The starting design is a 238-residue antibody Fv that rests on a Chromobacteriaceae lipoprotein mainly through its three VH loops.

Target sequence: MKKLAALAVLPLIACSKFHGETWTATKDMPAFEQANDDLRNPVFTIKQGEACTPLDESVQKVYAYTKVRCSNKEGWVVDDAFQK

Starting design: VH: QVQLVQSGAEVKKPGASVKVSCKASGYTFNYVAMHWVRQAPGQGLEWMGTIFHINGATNYAQKFQGRVSMTRDTSTSTVYMELSSLRYEDTAVYYCAREGLLFDPERSYLYRLGLAYWGQGTLVTVSS VL: QSVLTQPASVSGSPGQSITISCTGTSSDIGDDNYVSWYQQHPGKAPKLMIYEDSERPSGVSSRFSGSKSGNTASLTISGLQAEDEADYYCFSDGDNDPDVFGGGTKLTVL

Predicted starting complex, target first:
């Protein structure tokens, strides 16, 4: 029994730049809901010593952002003060 | 302790090009643009442009369009400004400068500090 | 090109106050722009004295204050000291192109 149509579909892994790394904040940093160069309303504060996982990057006109998950919260940071 | 250290003084002839470097340390290099500003002897500060070093995006003052090229090397945390077709009036001190950011967690507010960090300047002299 | 207008020079005696103005168009200085001020002593790189119109960086004396009203920003230096003798530049940044400096003001302390 079996056919295995499985062809060798090599999984085309869409490689994220990030692979589940853990970064540790070296100072308090604001995190923003959007990477849109509007830095007036942080949605949470990452505390010094907090562990975060980088998820994505976005480069805008004025700032470059990294999206991180810290505990159960996600946000974009511009001041990337992490020990990696 | 952001530090910006520039390459040394240069003497060039009219029509030549000059490439000035600015090496950054003490912060994550990739996330804030670097500005270039020059100052001719006895004159004021003149904004030349920016380079956004993570992707190399640039914005040049119209006066320098076509003569200025800004590049970066992220592996060495260094930005470069190249000015071509040099003229006598290009004699100036060339500065790199970086915007600062300051987070106040009590107010949940991120201050934009303007050009908080400056290199020491690079004198470029154009003479025959 | 766009230039912020500053007086070429101002002077004052030790202990007095002086104000340096910086005037632009509404696209150079307005509600959506931040103005910063820089002090430059001869042979030195500029130093940030005021950011976001009126804020002082850590380590800058409270004798320096900034304000913005309409299309004019102002730097006020109270209790003048000999060390305040320098050139002063305003700088406007924001959404508009290009970023611009003022022409500079030489402050003399007599």

Numbering runs sequentially along each chain, and binder residues are marked VH or VL. CDR-H2 lies over target V59, V62, Y63 and A64, while CDR-H1 reaches target A64, T66 and D80. CDR-H3 meets target Y63 and extends to the surface around target P30. All structures and outcomes here are computed predictions, unverified by experiment. Each round applies its swaps to the incumbent, the best design so far.

Round 1 makes VH A33→F and VH S108→I, and predicted affinity falls. The alanine only grazes target V62, and the serine lies at the edge of target R40 and P42. The variant has no reliable pose, so its contacts are unknown, but one or both sites may lack room for a larger hydrophobic group.

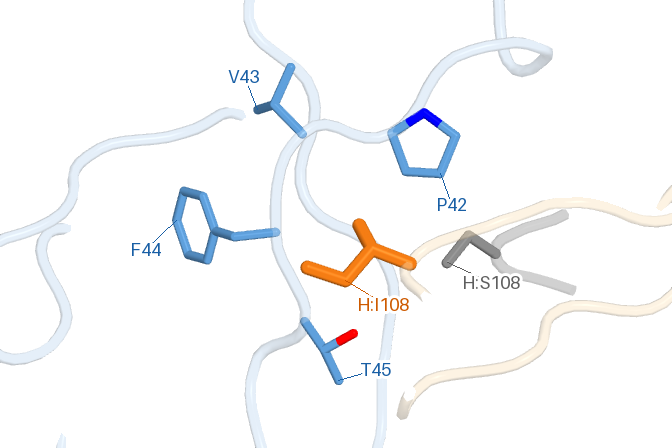
VH S108→I near target P42, F44 and T45, with the old side chain gray, the new one orange and target residues blue. Dashes in these pictures mark polar contacts in a single prediction; some don't hold up in repeat predictions, and the text doesn't count them.

Round 2 combines VH I54→T, E99→G and L110→W, giving a poorer predicted binder. Beforehand, the isoleucine covers target V59 and A64, the glutamate hydrogen-bonds to target Y63, and the leucine fits against target P30, F32 and L39. No dependable pose emerges. Glycine cannot supply that side-chain bond, and tryptophan may crowd the hydrophobic patch, but the effects cannot be separated.

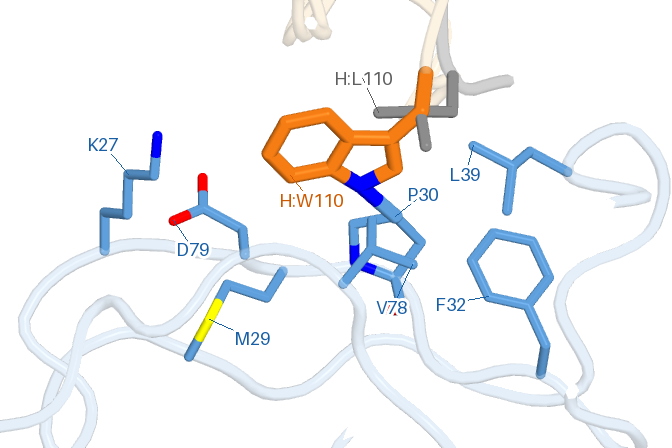
VH L110→W beside target P30, F32, L39 and V78.

With VH F103→H and VH L110→I, round 3 underperforms in silico. The original phenylalanine lies against target D28, M29, P30 and T45, adjoining the leucine's patch. Isoleucine branches closer to the backbone than leucine and might fit differently, though the variant's placement is too uncertain to blame either swap.

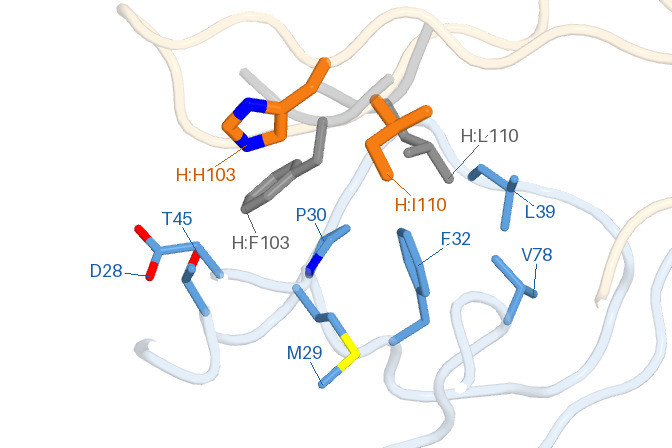
VH L110→I and F103→H with target D28, P30, F32, L39 and T45.

Round 4 introduces VH N55→S, S108→P and R112→P, and predicted affinity is lower. In the incumbent, the asparagine touches target V59 and the arginine hydrogen-bonds to target Y63. The variant cannot be placed with confidence. Proline offers no hydrogen-bond donor and restricts the backbone, so two of them could distort CDR-H3.

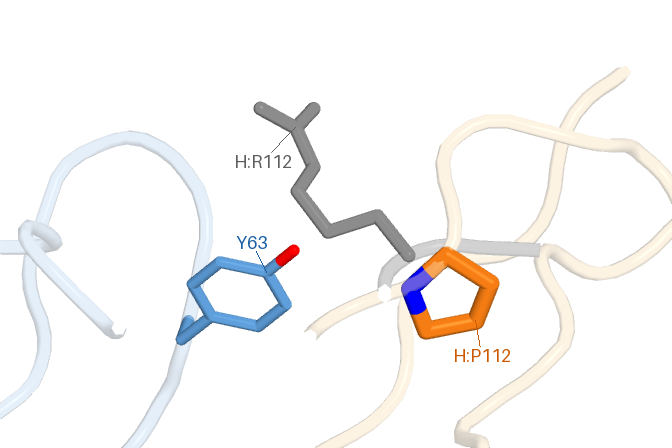
VH R112→P near target Y63, with the variant laid onto the earlier design's pose.

VH T28→S and VH R112→Y make round 5 a poorer predicted binder. The new contacts are unresolved. Because the threonine only brushes target D80, the likelier cost is replacing the flexible, charged arginine that bonds to target Y63 with a rigid, neutral ring.

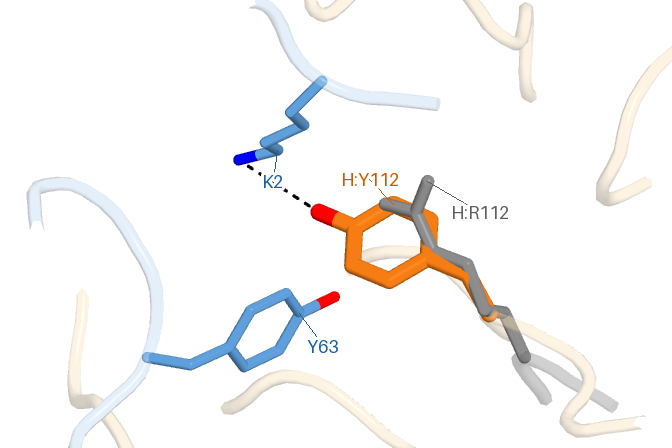
VH R112→Y with target K2 and Y63.

In round 6, VH L101→W comes with VL D95→Y, and predicted affinity falls. The leucine sits against target Y63, whereas the aspartate scarcely reaches target K61. Both replacements are bulky aromatics that may be hard to accommodate, although there is no trustworthy pose to show a clash.

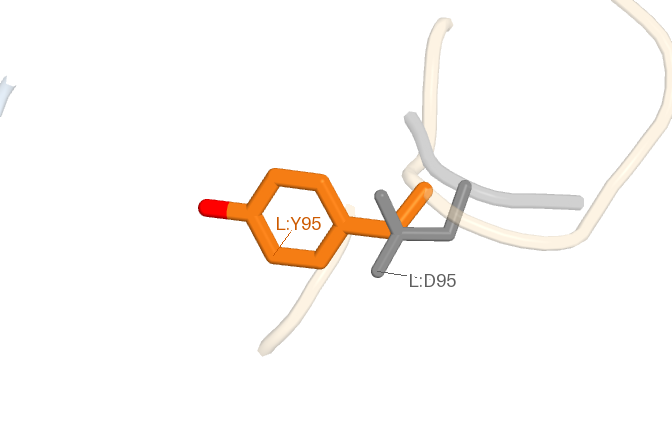
VL D95→Y laid onto the earlier design's pose, with no target residue close enough to draw.

Round 7 pairs VH Y31→L with VH L101→E and underperforms in silico. The tyrosine rests on target A64 and D80 and hydrogen-bonds to target T66 and D80. Leucine lacks its hydroxyl, while glutamate puts a charge where a nonpolar group meets target Y63. Either could contribute, but the variant's pose is uncertain. The starting design remains the incumbent.

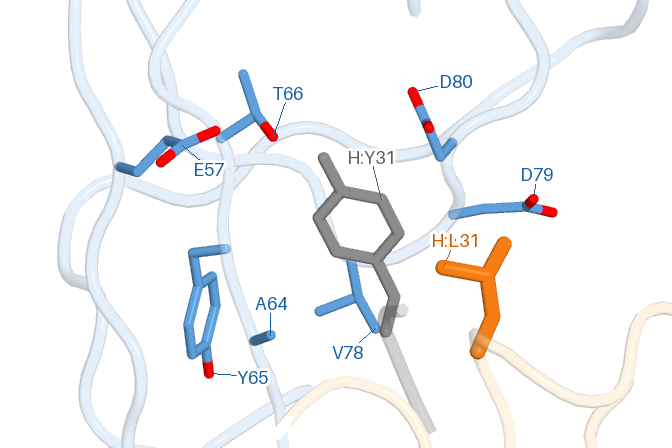
VH Y31→L among target A64, T66, D79 and D80.

Round 8 makes VH F52→I and VH F103→Y, and predicted affinity rises. Isoleucine keeps target V62 and Y63 but gives up V59, and tyrosine keeps target D28 and P30 but leaves M29 and T45. Elsewhere, VH A33 now presses against target V62 and forms a backbone-to-backbone hydrogen bond with it, and VH N59 meets target K61. The smaller residue at VH 52 may let this target loop settle closer, though neither swap is isolated. Both are carried forward.

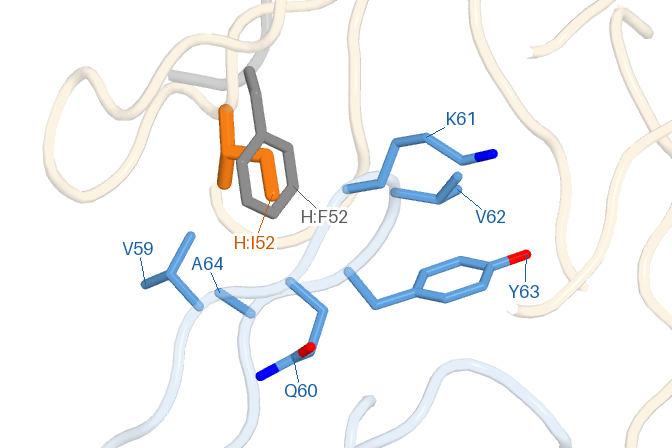
VH F52→I against the target stretch from V59 to A64.

After VH R112→E and VL D32→V in round 9, predicted affinity is far lower. In the new incumbent, the arginine lies along target L39 and Y63 and hydrogen-bonds to Y63 and the target D37 backbone. The aspartate makes a backbone hydrogen bond to target R40 but sits near the like-charged target D38. No credible pose remains, plausibly because target D37 and D38 repel the glutamate.

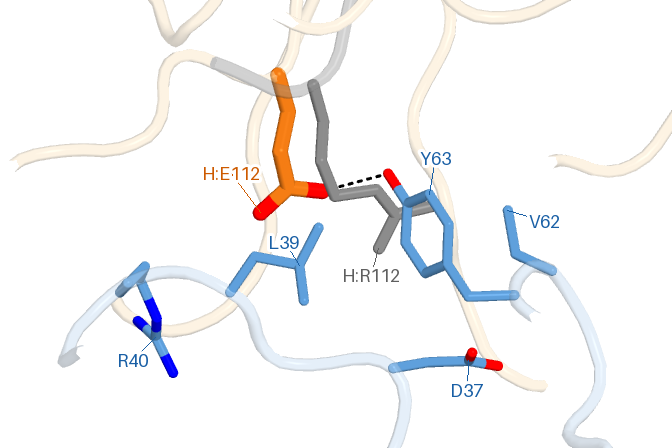
VH R112→E with target D37, L39, R40 and Y63.

Round 10, with VH I52→R and VL D97→G, yields a poorer predicted binder. Arginine trades the isoleucine's contacts on target V62 and Y63 for V59, Q60 and K61, bonding to the K61 backbone. Glycine gains a backbone hydrogen bond to target K61, which the aspartate only skims. VH Y31 and I54 gain packing, but VH N59 loses target K61 and VH L110 loses target F32. The additions apparently do not repay the packing lost.

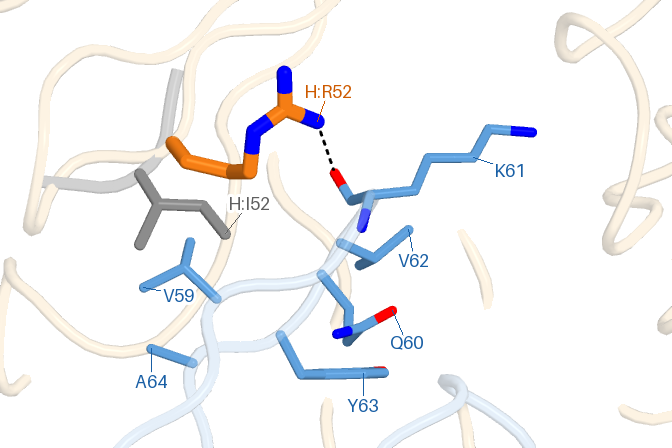
VH I52→R beside target V59, Q60, K61, V62 and Y63.

Round 11 brings VH Y103→Q, Y109→R and R112→L, and predicted affinity falls sharply. The swaps remove a ring on target D28 and P30, a ring on target R40, and the arginine bridging target D37 and Y63. The variant's contacts cannot be read reliably, but leucine cannot replace the arginine's hydrogen bonds, and a positive charge beside target R40 may add repulsion.

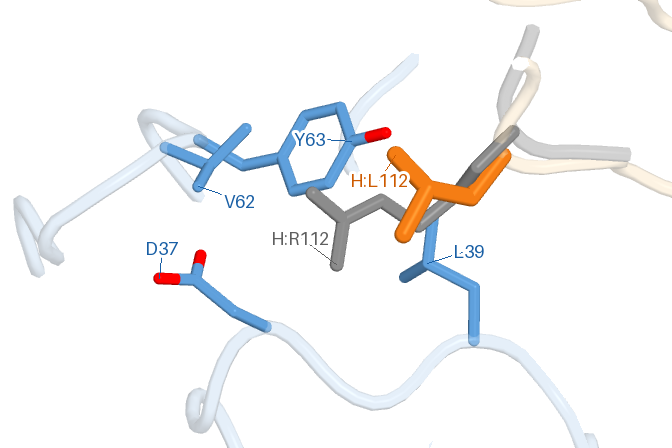
VH R112→L near target D37, L39, V62 and Y63.

VH V32→I and VH Y103→H leave predicted affinity about level in round 12. Isoleucine touches target Y63 as valine does, while histidine moves from target D28 and P30 to K27. VH L110 and R112 lose target L39, and VH R112 loses its bond to target Y63. A new VH G100 backbone bond to that tyrosine and VH R112 contact with target V62 may compensate. The incumbent stays.

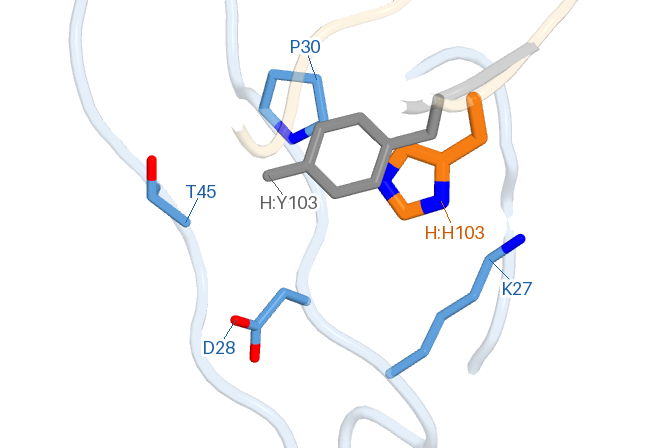
VH Y103→H with target K27, D28, P30 and T45.

Round 13 tests VH V32→P with VH I52→G and produces a much poorer predicted binder. Both original residues lean on target Y63, and the isoleucine also covers target V62. No convincing pose is found. Glycine probably leaves a gap, and proline could bend the backbone just where VH A33 bonds to target V62.

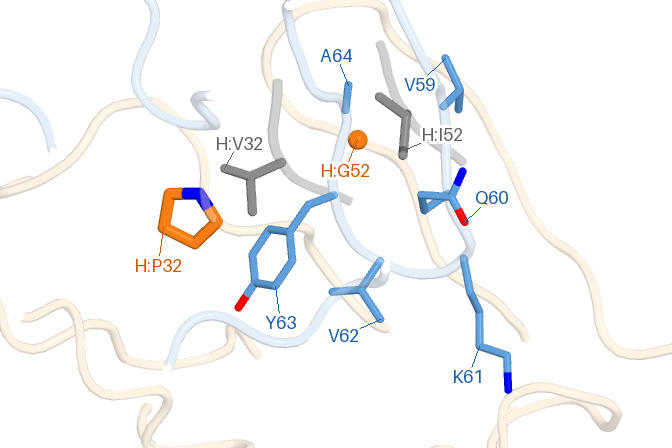
VH I52→G and V32→P around target V62, Y63 and A64.

In round 14, VH R112→E joins VL D32→L, and the variant underperforms in silico. As in round 9, the arginine linking target D37, L39 and Y63 is gone and the pose is unresolved. Removing the VL charge near target D38 does not rescue either variant, which points to the shared charge reversal without proving it responsible.

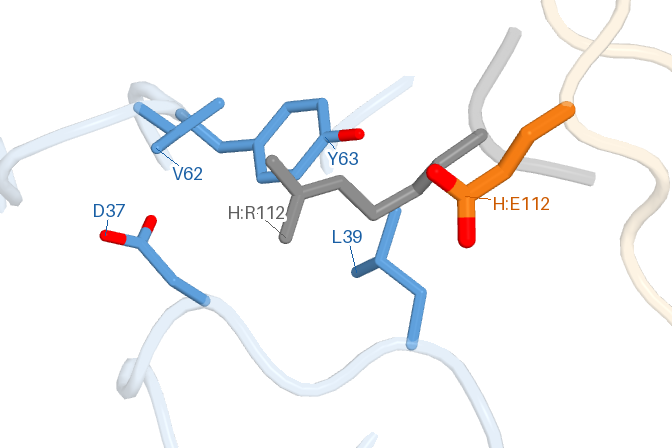
VH R112→E beside target D37, L39, V62 and Y63.

Round 15 applies VH Y103→F and VL D99→N, and predicted affinity is lower. Phenylalanine regains target M29 and T45, while asparagine gives up the aspartate's salt bridge to target K61 and holds no steady contact. Hydrogen bonds appear from VH Y27 to target D79 and from VL Y34 to target R40, but VH R112 and VL Y34 lose theirs to the target backbone at D37 and L39. Those losses may matter, although the contacts do not single out either swap.

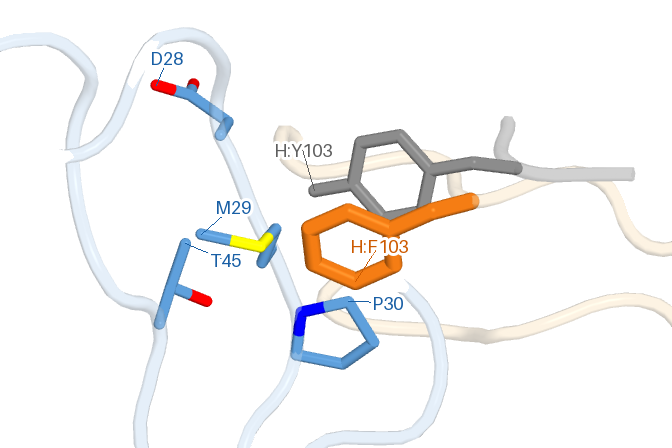
VH Y103→F against target D28, M29, P30 and T45.

With VH F29→S and VL D95→A, round 16 outperforms the incumbent in silico. The phenylalanine has no lasting contact and the serine just reaches target D79, while VL 95 grazes target N36 before and after. These contacts explain little. The benefit may be indirect, since VH Y27 gains a hydrogen bond to target D79 and VL D97 a backbone bond to target K61. Both swaps are kept.

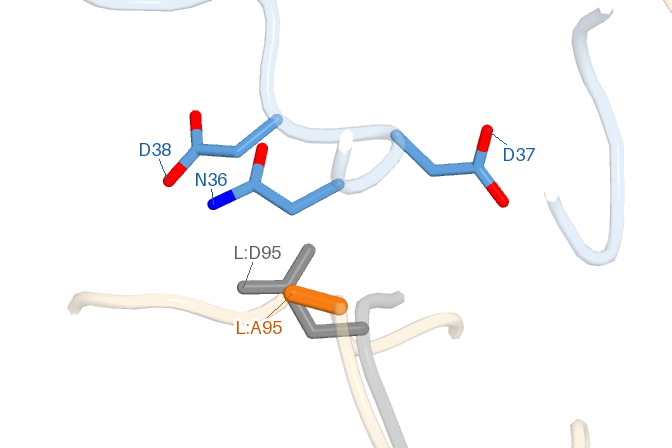
VL D95→A near target N36, D37 and D38.

Round 17 makes VH N55→L, VH L102→R and VL D99→N, and predicted affinity is higher. Leucine turns a glancing touch on target V59 into nonpolar packing, and neighbouring VH I54 gains target A64. VH 102 has no steady contact in either form. VL N99 stays against target K61 this time, with a hydrogen bond replacing the salt bridge. Better coverage of target V59 is a plausible cause, but the swaps share the credit and all three are kept.

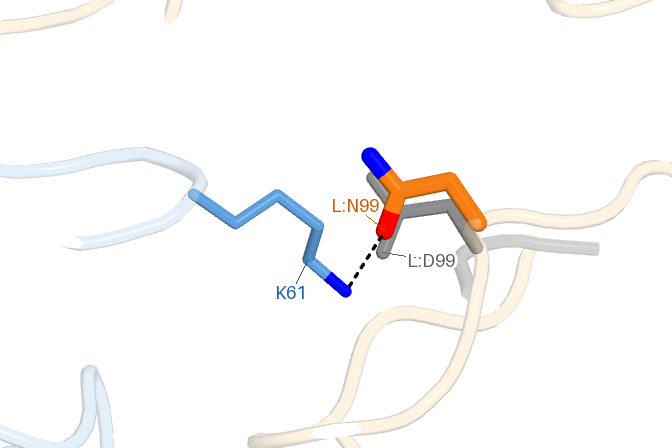
VL D99→N beside target K61.

The round 17 design is the best overall and a far better predicted binder than the start, with a moderately confident modelled interface. It carries VH F29→S, F52→I, N55→L, L102→R and F103→Y, plus VL D95→A and D99→N.

Final design: VH: QVQLVQSGAEVKKPGASVKVSCKASGYTSNYVAMHWVRQAPGQGLEWMGTIIHILGATNYAQKFQGRVSMTRDTSTSTVYMELSSLRYEDTAVYYCAREGLRYDPERSYLYRLGLAYWGQGTLVTVSS VL: QSVLTQPASVSGSPGQSITISCTGTSSDIGDDNYVSWYQQHPGKAPKLMIYEDSERPSGVSSRFSGSKSGNTASLTISGLQAEDEADYYCFSDGANDPNVFGGGTKLTVL

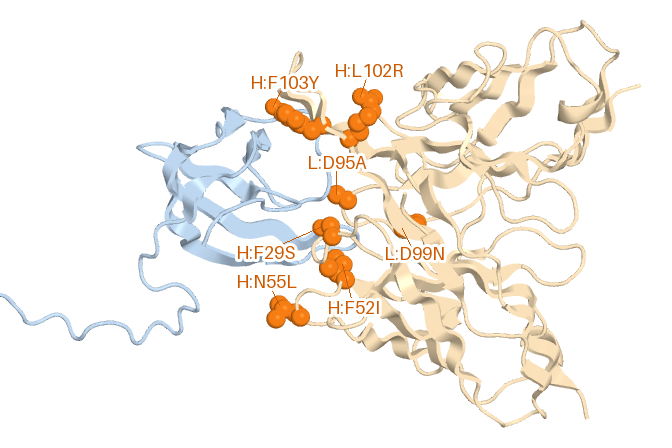
The whole final complex, with the target pale blue, the binder pale orange and side chains that differ from the start as orange spheres.

The predictions favor a binder that closely surrounds the target stretch from V59 to A64. Aliphatic side chains suit VH 32, 52, 54, 55 and 101, with backbone hydrogen bonds from VH Y31 and the small VH A33, and a side-chain bond from VH E99 to target Y63. Target K61 takes polar partners, including a salt bridge from VL D93 and a hydrogen bond from VL N99.

Beside this core, they favor arginine at VH 112 to link target D37, L39 and Y63, leucine at VH 110, and rings at VH 103 and 109, which lie on target P30 and R40 respectively. Every variant replacing VH R112 has lower predicted affinity. Other changes to avoid are glycine or arginine at VH 52, prolines in the contact loops, and bulky aromatics at VH 33, 101 or 110. Because every swap comes in combination, these preferences remain inferences.